A threonine at the centre of an exposed strand is the natural place to start reading this site. The strand's edge is open, so a binder can lay its own strand alongside and pair backbone to backbone. Helices flank the strand, offering greasy patches and both acidic and basic side chains. The target is the essential recombination function protein, and the binder is a 69-residue miniprotein.

Target sequence: MPQFNLQDYETVADRLKRALKDHPDLRIVTHNITQQHDRAISTWVVYTEVFLNAQDQANKCPKATGLAFEVDGVGMAQKTSALETCETSSIGRALANMGYFGDKKASREEMSKTLKPATPKNYQAALENINDLEGLRALYLEAKQAKQSNELLDKIRAKADGLTGNTGKD
Starting binder sequence: MSEEEIIRIVADVLVPYGVARVEIDDVEFGEDEEDEYAFADVTLYDKNGRFLKRANVFVLNGHPIVTLR

Backbone model:
């Protein structure tokens, strides 16, 4: 305890302070939505909802969301758990998607990443590694819940359709 | 900031999820020149006293970020 990396927390804290000046009643709730097939590839998936106020929260109308994933033992996660890093990234992305970027030292590169649609999980890699109908159905549902593009959803469906005639390829 | 205030703030945020009681399992307070903060592990219960979930809470200047585990 504490669960957050302190450096990552400082970045989230700066974004939160700016957001609270504009929206003093914000509600931020973060959900671990990691599924079995994510754990099979050592991956955590975390989803954050930001609500402007209690009424919007009760109505299930988030102002912004953030989705992140993190793989065990990769990158900066060596000093904190991958799950904690994923949680911090998810929160930061949700705040950025409301227009609250970085701290006062945020780079142009970070702002550019935040202005583009995020694909925090490598769904293409997951799709390439899942070769059974049950796994593909789970991936489809996860990608749909995360509001991934119709192009990705169609690729998952096409692979599942191909399995009815292509079993045993590996 | 006090444990009672953390409980009140967290319970308020989690009403839509059926949480009626918040129990602090562990808490750490801190501050620097600009900010007052707390990190808490909490256990969540419904209106009938049944266990719902555990959560981690980060409170910055009285505003919680709740992570449902």
């Amino acid at each position: 305890m504490p669960q957050f990396n302190l450096q990552d927390y400082e970045t989230v804290a700066d974004r939160l302070k700016r957001a609270l000046k504009d929206h003093p009643d914000l509600r931020i709730v973060t959900h671990n939505i990691t599924q079995q097939h994510d754990r099979a590839i050592s991956t955590w998936v975390v989803y954050t909802e930001v609500f402007l106020n209690a009424q919007d929260q009760a109505n299930k109308c988030p102002k912004a969301t953030g989705l992140a994933f993190e793989v065990d033992g990769v990158g900066m996660a060596q000093k904190t758990s991958a799950l904690e890093t994923c949680e911090t990234s998810s929160i930061g992305r949700a705040l950025a998607n409301m227009g609250y970027f970085g701290d006062k030292k945020a780079s142009r590169e970070e702002m550019s990443k935040t202005l583009k649609p995020a694909t925090p999980k490598n769904y293409q890699a997951a799709l390439e590694n899942i070769n059974d109908l049950e796994g593909l159905r789970a991936l489809y549902l996860e990608a749909k819940q995360a509001k991934q593009s119709n192009e990705l959803l169609d690729k998952i469906r096409a692979k599942a359709d191909g399995l009815t005639g292509n079993t045993g390829k590996d | 900031m006090s444990e009672e205030e953390i409980i009140r703030i967290v319970a308020d945020v989690l009403v839509p999820y059926g949480v009626a009681r918040v129990e602090i399992d562990d808490v750490e307070f801190g501050e620097d020149e600009e900010d007052e903060y707390a990190f808490a592990d909490v256990t969540l219960y419904d209106k009938n006293g049944r266990f719902l979930k555990r959560a981690n809470v980060f409170v910055l200047n009285g505003h919680p970020i709740v992570t449902l585990r």

The threonine is the target's Thr30. In the starting binder, Val66 and Leu68 on strand 4 pair with it through their backbones. Nearby, the binder's Arg69 forms a salt bridge with the target's Glu87, its Asp12 does the same with the target's Arg27, and its Asp35 with the target's Lys17. Everything here, structures and effects alike, is computed rather than measured: each effect comes from comparing how favorably a structure-prediction model rates the interface before and after a change. At each step, the substitution is made in the parent, the best design so far.

The first step is L68E. In the parent, Leu68 sits on strand 4, its side chain against the target's Val29 and its backbone paired with the target's Thr30. If L68E is introduced into the binder, binding to the target is predicted to weaken, so the parent stays. The model gives no reliable placement for Glu68, so its contacts can't be read. A likely reason is that a charged side chain is a poor replacement for a greasy one beside a valine.

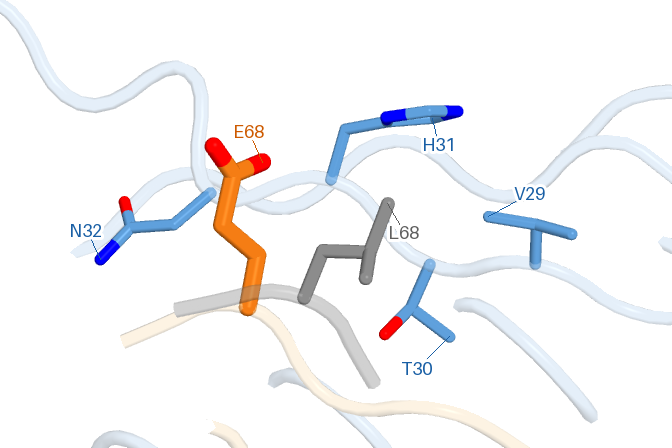
L68E in close-up, with the old side chain in gray, the new one in orange and the target's Val29, Thr30, His31 and Asn32 in blue. Here and below, any dashes link polar atoms that lie close in one sampled model; the text counts only contacts that most of the models share.

Next comes Y17Q. Tyr17 lies in a binder loop, where its ring rests against the target's Val29 and His31. Relative to the parent, Y17Q is likely detrimental to binding the target, by prediction, and it is not carried forward. The model is unsure where Gln17 goes. Glutamine has no aromatic ring, which probably costs contact with these two residues.

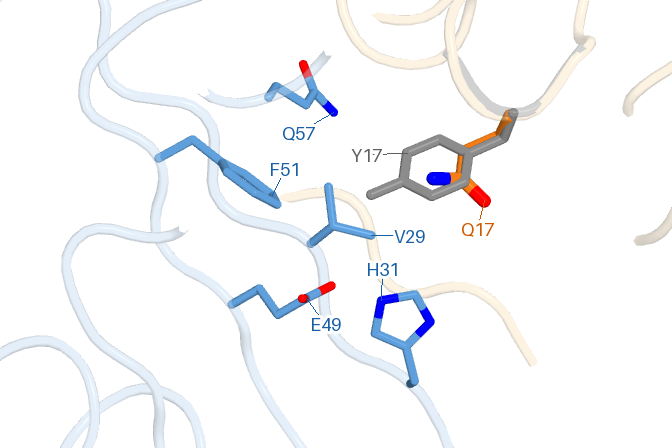
Y17Q, laid onto the earlier design's pose, with the target's Val29, His31, Glu49, Phe51 and Gln57.

The next step joins two substitutions, N56R/T67F. Asn56, on strand 3, has no steady contact with the target; Thr67, on strand 4, touches the target's Thr30 and Glu87. The N56R/T67F variant is a keeper, predicted to bind the target far better, and it becomes the new parent. Arg56 now reaches the target's Phe4 and forms a salt bridge with its Glu84, while Phe67 covers the target's Tyr9, Thr30, Glu87 and Ile91. The binder's Glu28 also gains contact with Phe4, though its Ile65 lets go of Ile91. New charge pairing and new aromatic surface plausibly both help, but their shares can't be separated.

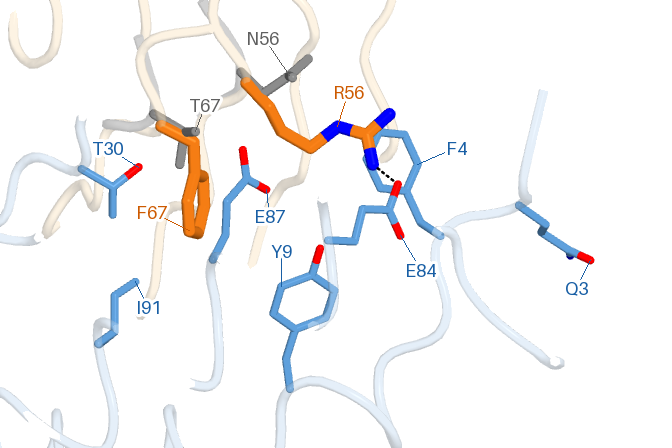
N56R/T67F with the target's Gln3, Phe4, Tyr9, Thr30, Glu84, Glu87 and Ile91.

P16L/Y37F follows. Pro16, in a loop, touches the target's Gln57, and Tyr37, on strand 2, touches the target's Leu6. To sum up P16L/Y37F in a word, the prediction is worse, and by a wide margin; the parent stays. Leu16 keeps Gln57 and adds the target's Ala58, but Phe37 has no steady contact. Elsewhere, the binder's Glu28 loses the target's Phe4, and its Phe39 loses both Phe4 and Tyr9. That lost contact may explain the drop, though not which substitution causes it.

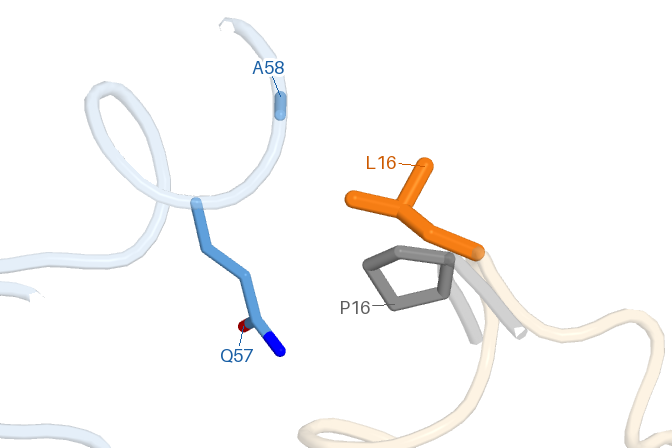
P16L with the target's Gln57 and Ala58.

The next pair, F58T/F67P, falls on two neighboring strands. Phe58, on strand 3, rests on the target's Ala13, and Phe67 holds the contacts with Tyr9, Thr30, Glu87 and Ile91 described above. With F58T/F67P, this binder is predicted to grip the target far worse, and the pair is dropped. Neither new residue is placed reliably. Both substitutions remove an aromatic ring from the interface, which is a likely cause, but the pair doesn't show which loss matters more.

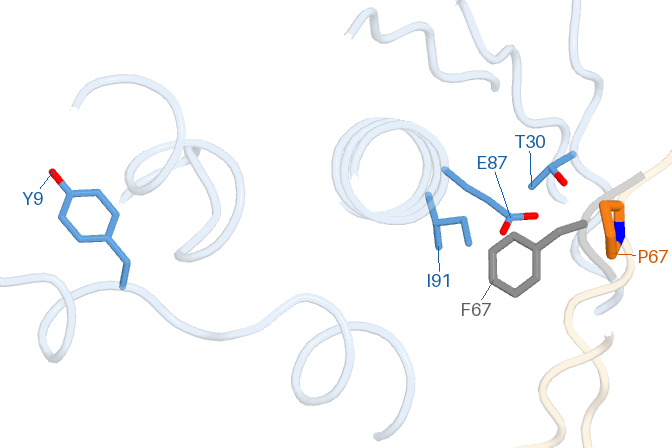
F67P with the target's Tyr9, Thr30, Glu87 and Ile91.

Now F39V/P64A. Phe39, on strand 2, touches the target's Phe4 and Tyr9, while Pro64, on strand 4, only grazes the target's Ile28. For F39V/P64A, predicted binding to the target is higher, and the pair joins the parent. Val39 keeps Phe4 and Tyr9 and adds the target's Leu6; Ala64 grazes Ile28 as before. The binder's Val13 loses its contact with the target's Arg27. A smaller greasy side chain evidently still suits this patch in the model, but the contacts don't fully explain the gain or divide it between the two.

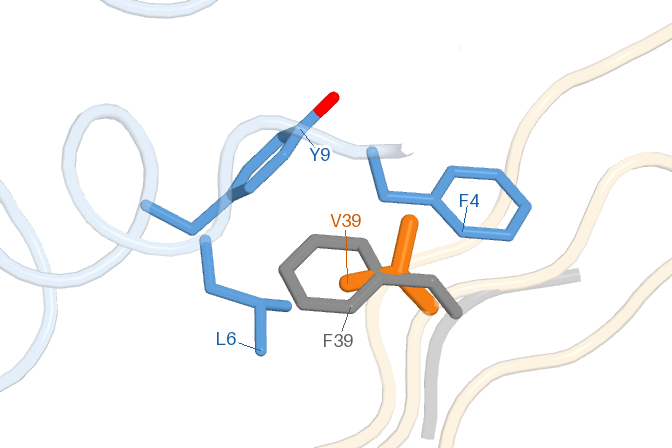
F39V with the target's Phe4, Leu6 and Tyr9.

V13F/R69F reaches two separate parts of the interface. Val13, on helix 1, makes a hydrogen bond from its backbone to the target's Gln57. Arg69, on strand 4, rests on the target's Leu83 and forms the salt bridge with Glu87. If V13F/R69F is introduced into the binder, binding to the target is predicted to weaken greatly; the parent stays. Neither phenylalanine has a dependable position. Phenylalanine carries no charge to answer Glu87, a probable part of the loss, with the share of V13F unknown.

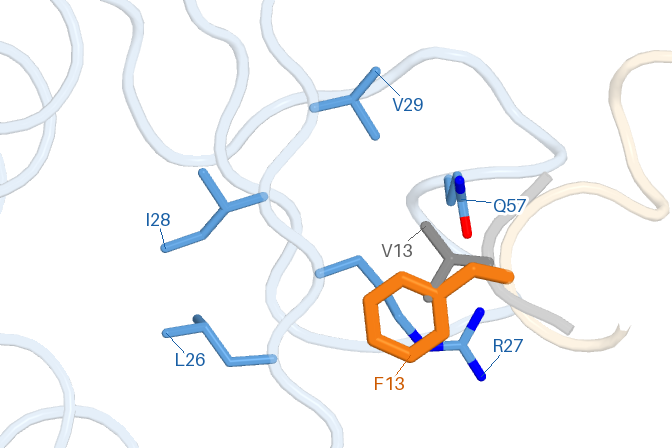
V13F with the target's Leu26, Arg27, Ile28, Val29 and Gln57.

In Y17W/R56N, one aromatic replaces another while position 56 returns to asparagine. Tyr17 touches the target's Val29 and His31; Arg56 touches Phe4, hydrogen-bonds to Tyr9 and forms the salt bridge with Glu84. Relative to the parent, Y17W/R56N is likely strongly detrimental to binding the target, by prediction, and is set aside. Trp17 keeps its two contacts and adds Gln57, but Asn56 has none that hold. The whole pose shifts, and the binder's Asp26, Glu28 and Glu34 lose contacts with the target. Losing the charge opposite Glu84 is a likely contributor, though Y17W is not cleared.

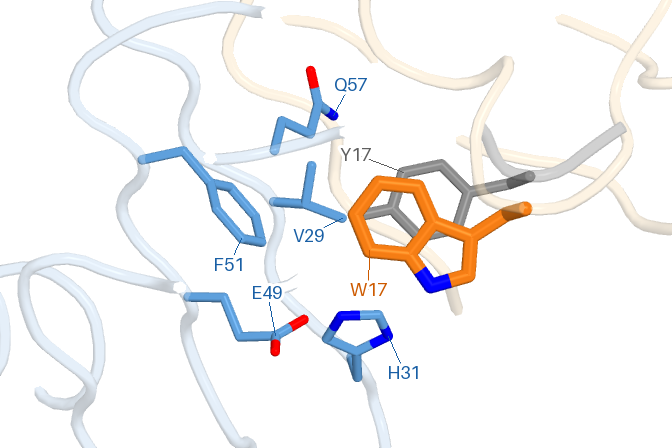
Y17W with the target's Val29, His31, Glu49, Phe51 and Gln57.

The step after that is E28Q/L68A. Glu28, on strand 1, touches the target's Phe4. Leu68 covers the target's Val29, and its backbone pairs with Thr30 and, in this parent, Asn32. The E28Q/L68A variant is a drop, predicted to bind the target far worse. Gln28 actually gains, touching Phe4 and Leu6 and hydrogen-bonding through its side chain to the backbone of Phe4. Ala68 keeps the pairing with Thr30 but loses Val29 and Asn32. Alanine's small side chain probably leaves Val29 poorly covered, though the two substitutions are not tested apart.

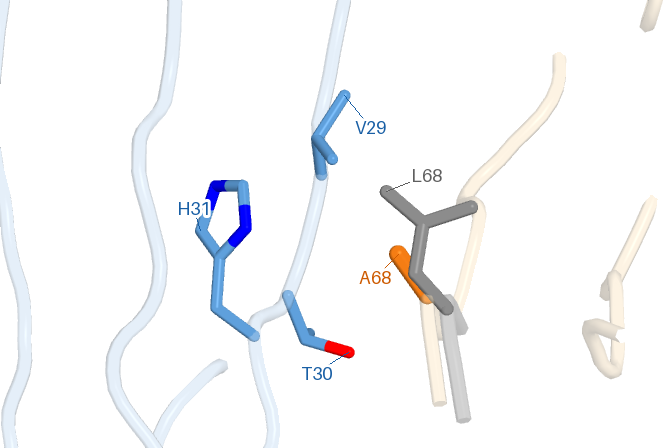
L68A with the target's Val29, Thr30 and His31.

F67I/R69H changes two strand 4 residues at once. Phe67 spans the target's Tyr9, Thr30, Glu87 and Ile91, and Arg69 holds Leu83 and Glu87. To sum up F67I/R69H in a word, it is predicted to be worse, again by a large margin, so the parent stays. The model places neither new side chain with confidence. Isoleucine is greasy but not aromatic, and histidine is a less dependable positive charge than arginine; either could matter.

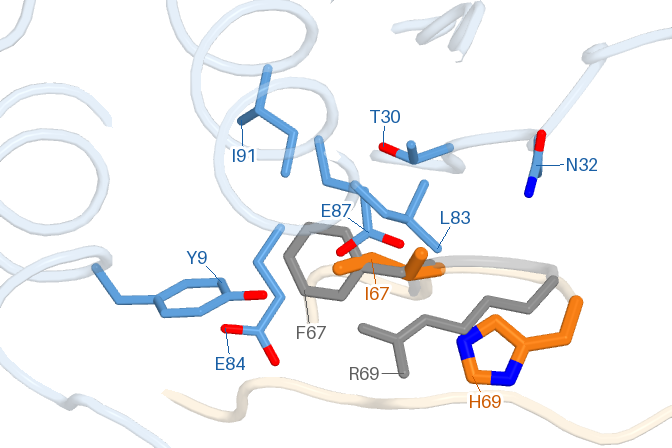
F67I/R69H with the target's Tyr9, Thr30, Asn32, Leu83, Glu84, Glu87 and Ile91.

D26N/D41Q removes two negative charges. Asp26, on strand 1, and Asp41, on strand 2, both touch the target's Phe4. With D26N/D41Q, this binder is predicted to grip the target worse, and the parent is kept. Neither Asn26 nor Gln41 holds a steady contact. The binder's His63 also loses its hydrogen bond to the backbone of the target's Pro24, and its Asp32 now sits near the target's Glu10, like charge beside like. These losses fit the result without singling out either substitution.

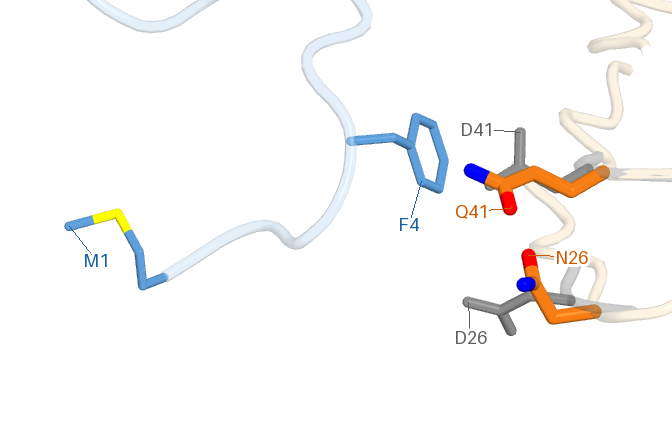
D26N/D41Q with the target's Met1 and Phe4.

D26Y/A64I tries larger side chains. Asp26 touches the target's Phe4, and Ala64 only skims Ile28. For D26Y/A64I, predicted binding to the target is lower, and the pair is not kept. Tyr26 touches both Pro2 and Phe4 of the target, and Ile64 does no more than Ala64 did. The binder's Val13 regains Arg27, but its Glu34 loses the salt bridge with the target's Lys17 and its Asp41 loses Phe4. The lost charge pairing may outweigh the added ring.

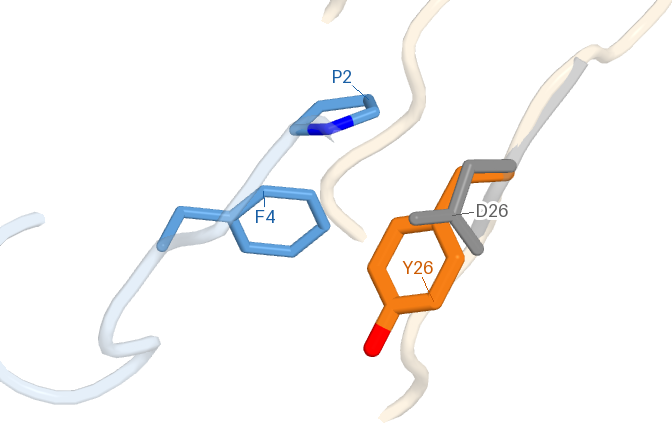
D26Y with the target's Pro2 and Phe4.

P16K/R69Q adds a positive charge at one site and removes one at another. Pro16 touches the target's Gln57; Arg69 holds Leu83 and Glu87. If P16K/R69Q is introduced into the binder, binding to the target is predicted to weaken greatly, and the parent stands. No trustworthy position emerges for either new residue. Glutamine is polar but uncharged, so it can't form a salt bridge with Glu87, a likely factor alongside any effect of Lys16.

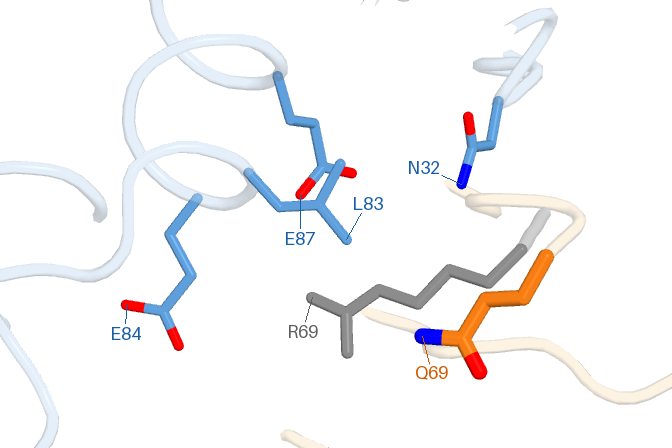
R69Q with the target's Asn32, Leu83, Glu84 and Glu87.

H63Y comes alone. His63, on strand 4, touches the target's Leu20 and hydrogen-bonds through its side chain to the backbone of Pro24. Relative to the parent, H63Y is likely detrimental to binding the target, by prediction, and is left out. Yet Tyr63 touches more: the target's Leu16, Leu20 and Leu26, with side-chain hydrogen bonds to the backbone of Leu26 and Ile28. The binder's Glu34 loses its salt bridge with Lys17, which may contribute, but the contacts alone don't account for the result.

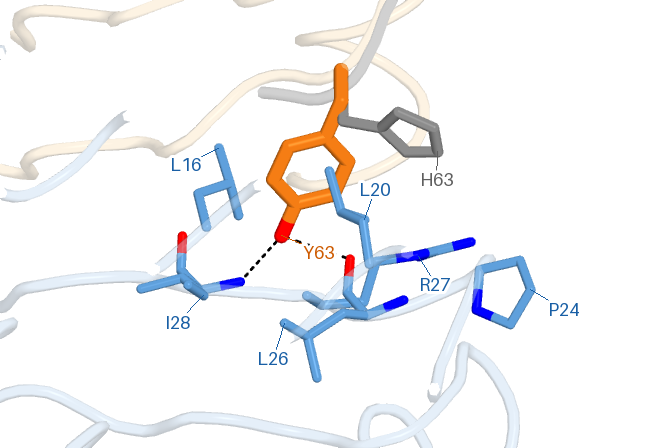
H63Y with the target's Leu16, Leu20, Pro24, Leu26, Arg27 and Ile28.

V66F/R69D works on the strand that pairs with the target. Val66 bonds backbone to backbone with the target's Ile28 and Thr30, and Arg69 holds Leu83 and Glu87. The V66F/R69D variant is a drop, predicted to bind the target far worse. Neither new residue settles in the model. Aspartate reverses the charge facing Glu87, so repulsion is a reasonable suspect, while the part played by Phe66 stays open.

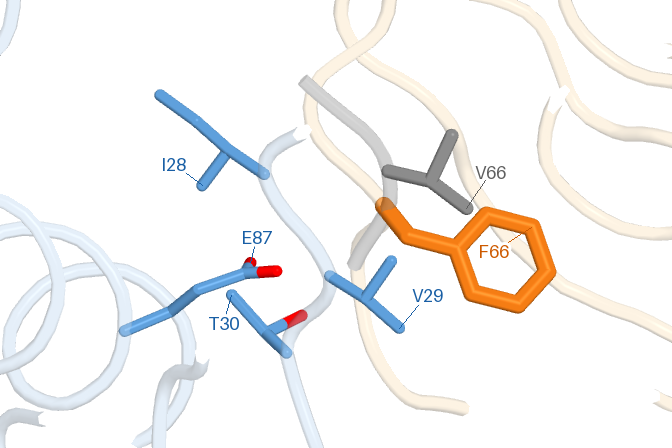
V66F with the target's Ile28, Val29, Thr30 and Glu87.

V10T lies on helix 1, where Val10 has no steady contact with the target. To sum up V10T in a word, it is predicted to be better, and it is carried forward into a new parent. Thr10 doesn't touch the target either. The one gain is elsewhere, where the binder's Asp26 now meets the target's Pro2. That is thin evidence, and the contacts don't really explain the improvement.

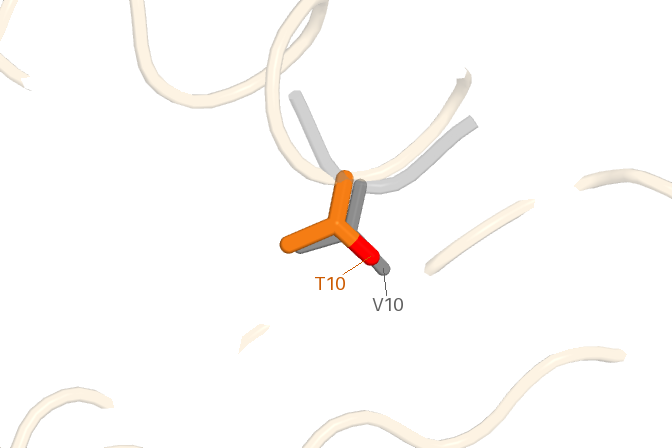
V10T on helix 1, where no target residue is close enough to be drawn.

V39F/F67D restores phenylalanine at 39 and puts a charge at 67. Val39 touches the target's Phe4, and Phe67 covers Tyr9, Thr30, Glu87 and Ile91. With V39F/F67D, this binder is predicted to grip the target far worse, and the parent stays. Phe39 touches Tyr9 instead of Phe4. Asp67 hydrogen-bonds to Thr30 but loses Tyr9 and Ile91, and its negative charge sits close to that of Glu87. That repulsion, with the lost aromatic surface, is a likely cause, though V39F may add to it.

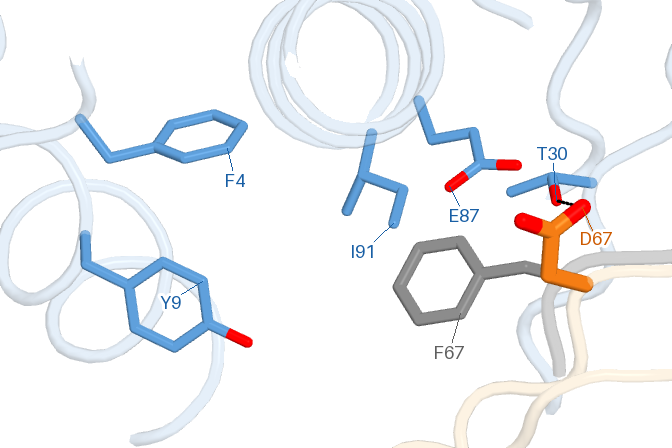
V39F/F67D, showing F67D with the target's Phe4, Tyr9, Thr30, Glu87 and Ile91.

The best design overall is therefore the parent that includes V10T. It carries V10T, F39V, N56R, P64A and T67F together, and its predicted binding is far better than that of the starting binder.

Best binder sequence: MSEEEIIRITADVLVPYGVARVEIDDVEFGEDEEDEYAVADVTLYDKNGRFLKRARVFVLNGHAIVFLR

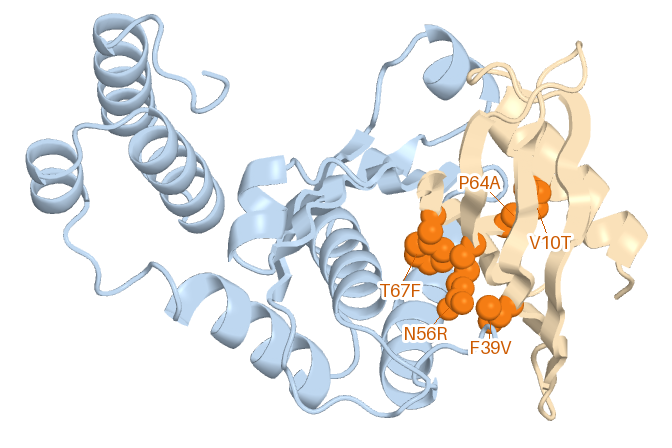
The whole complex, with the target in pale blue, the binder in pale orange and the side chains that differ from the start as orange spheres.

What does this target want from a binder? The predictions favor a strand laid along the target's Ile28 to Asn32, with greasy or aromatic side chains beside it and positive charges facing the acidic helix. Binder position 68 wants leucine against Val29: glutamate alone weakens predicted binding, and alanine does so within a pair. Position 67 favors phenylalanine, since proline, isoleucine and aspartate all appear in much weaker pairs. Position 69 favors arginine opposite Glu87; phenylalanine, histidine, glutamine and aspartate all fare badly there, though always with a partner substitution. Arginine at 56, opposite Glu84, arrives with a large gain and leaves with a large loss, also in pairs.

Around this core, the predictions favor tyrosine at 17 over glutamine and histidine at 63 over tyrosine, both tested alone. Valine at 39 looks preferable to phenylalanine near Phe4, and aspartate at 26 to asparagine or tyrosine, but only paired substitutions support this. Threonine at 10 helps without touching the target, for reasons the contacts don't show. What to avoid is clearest near Glu87: negative charge, or the loss of the positive one. A longer contact list is no guarantee either, as H63Y shows.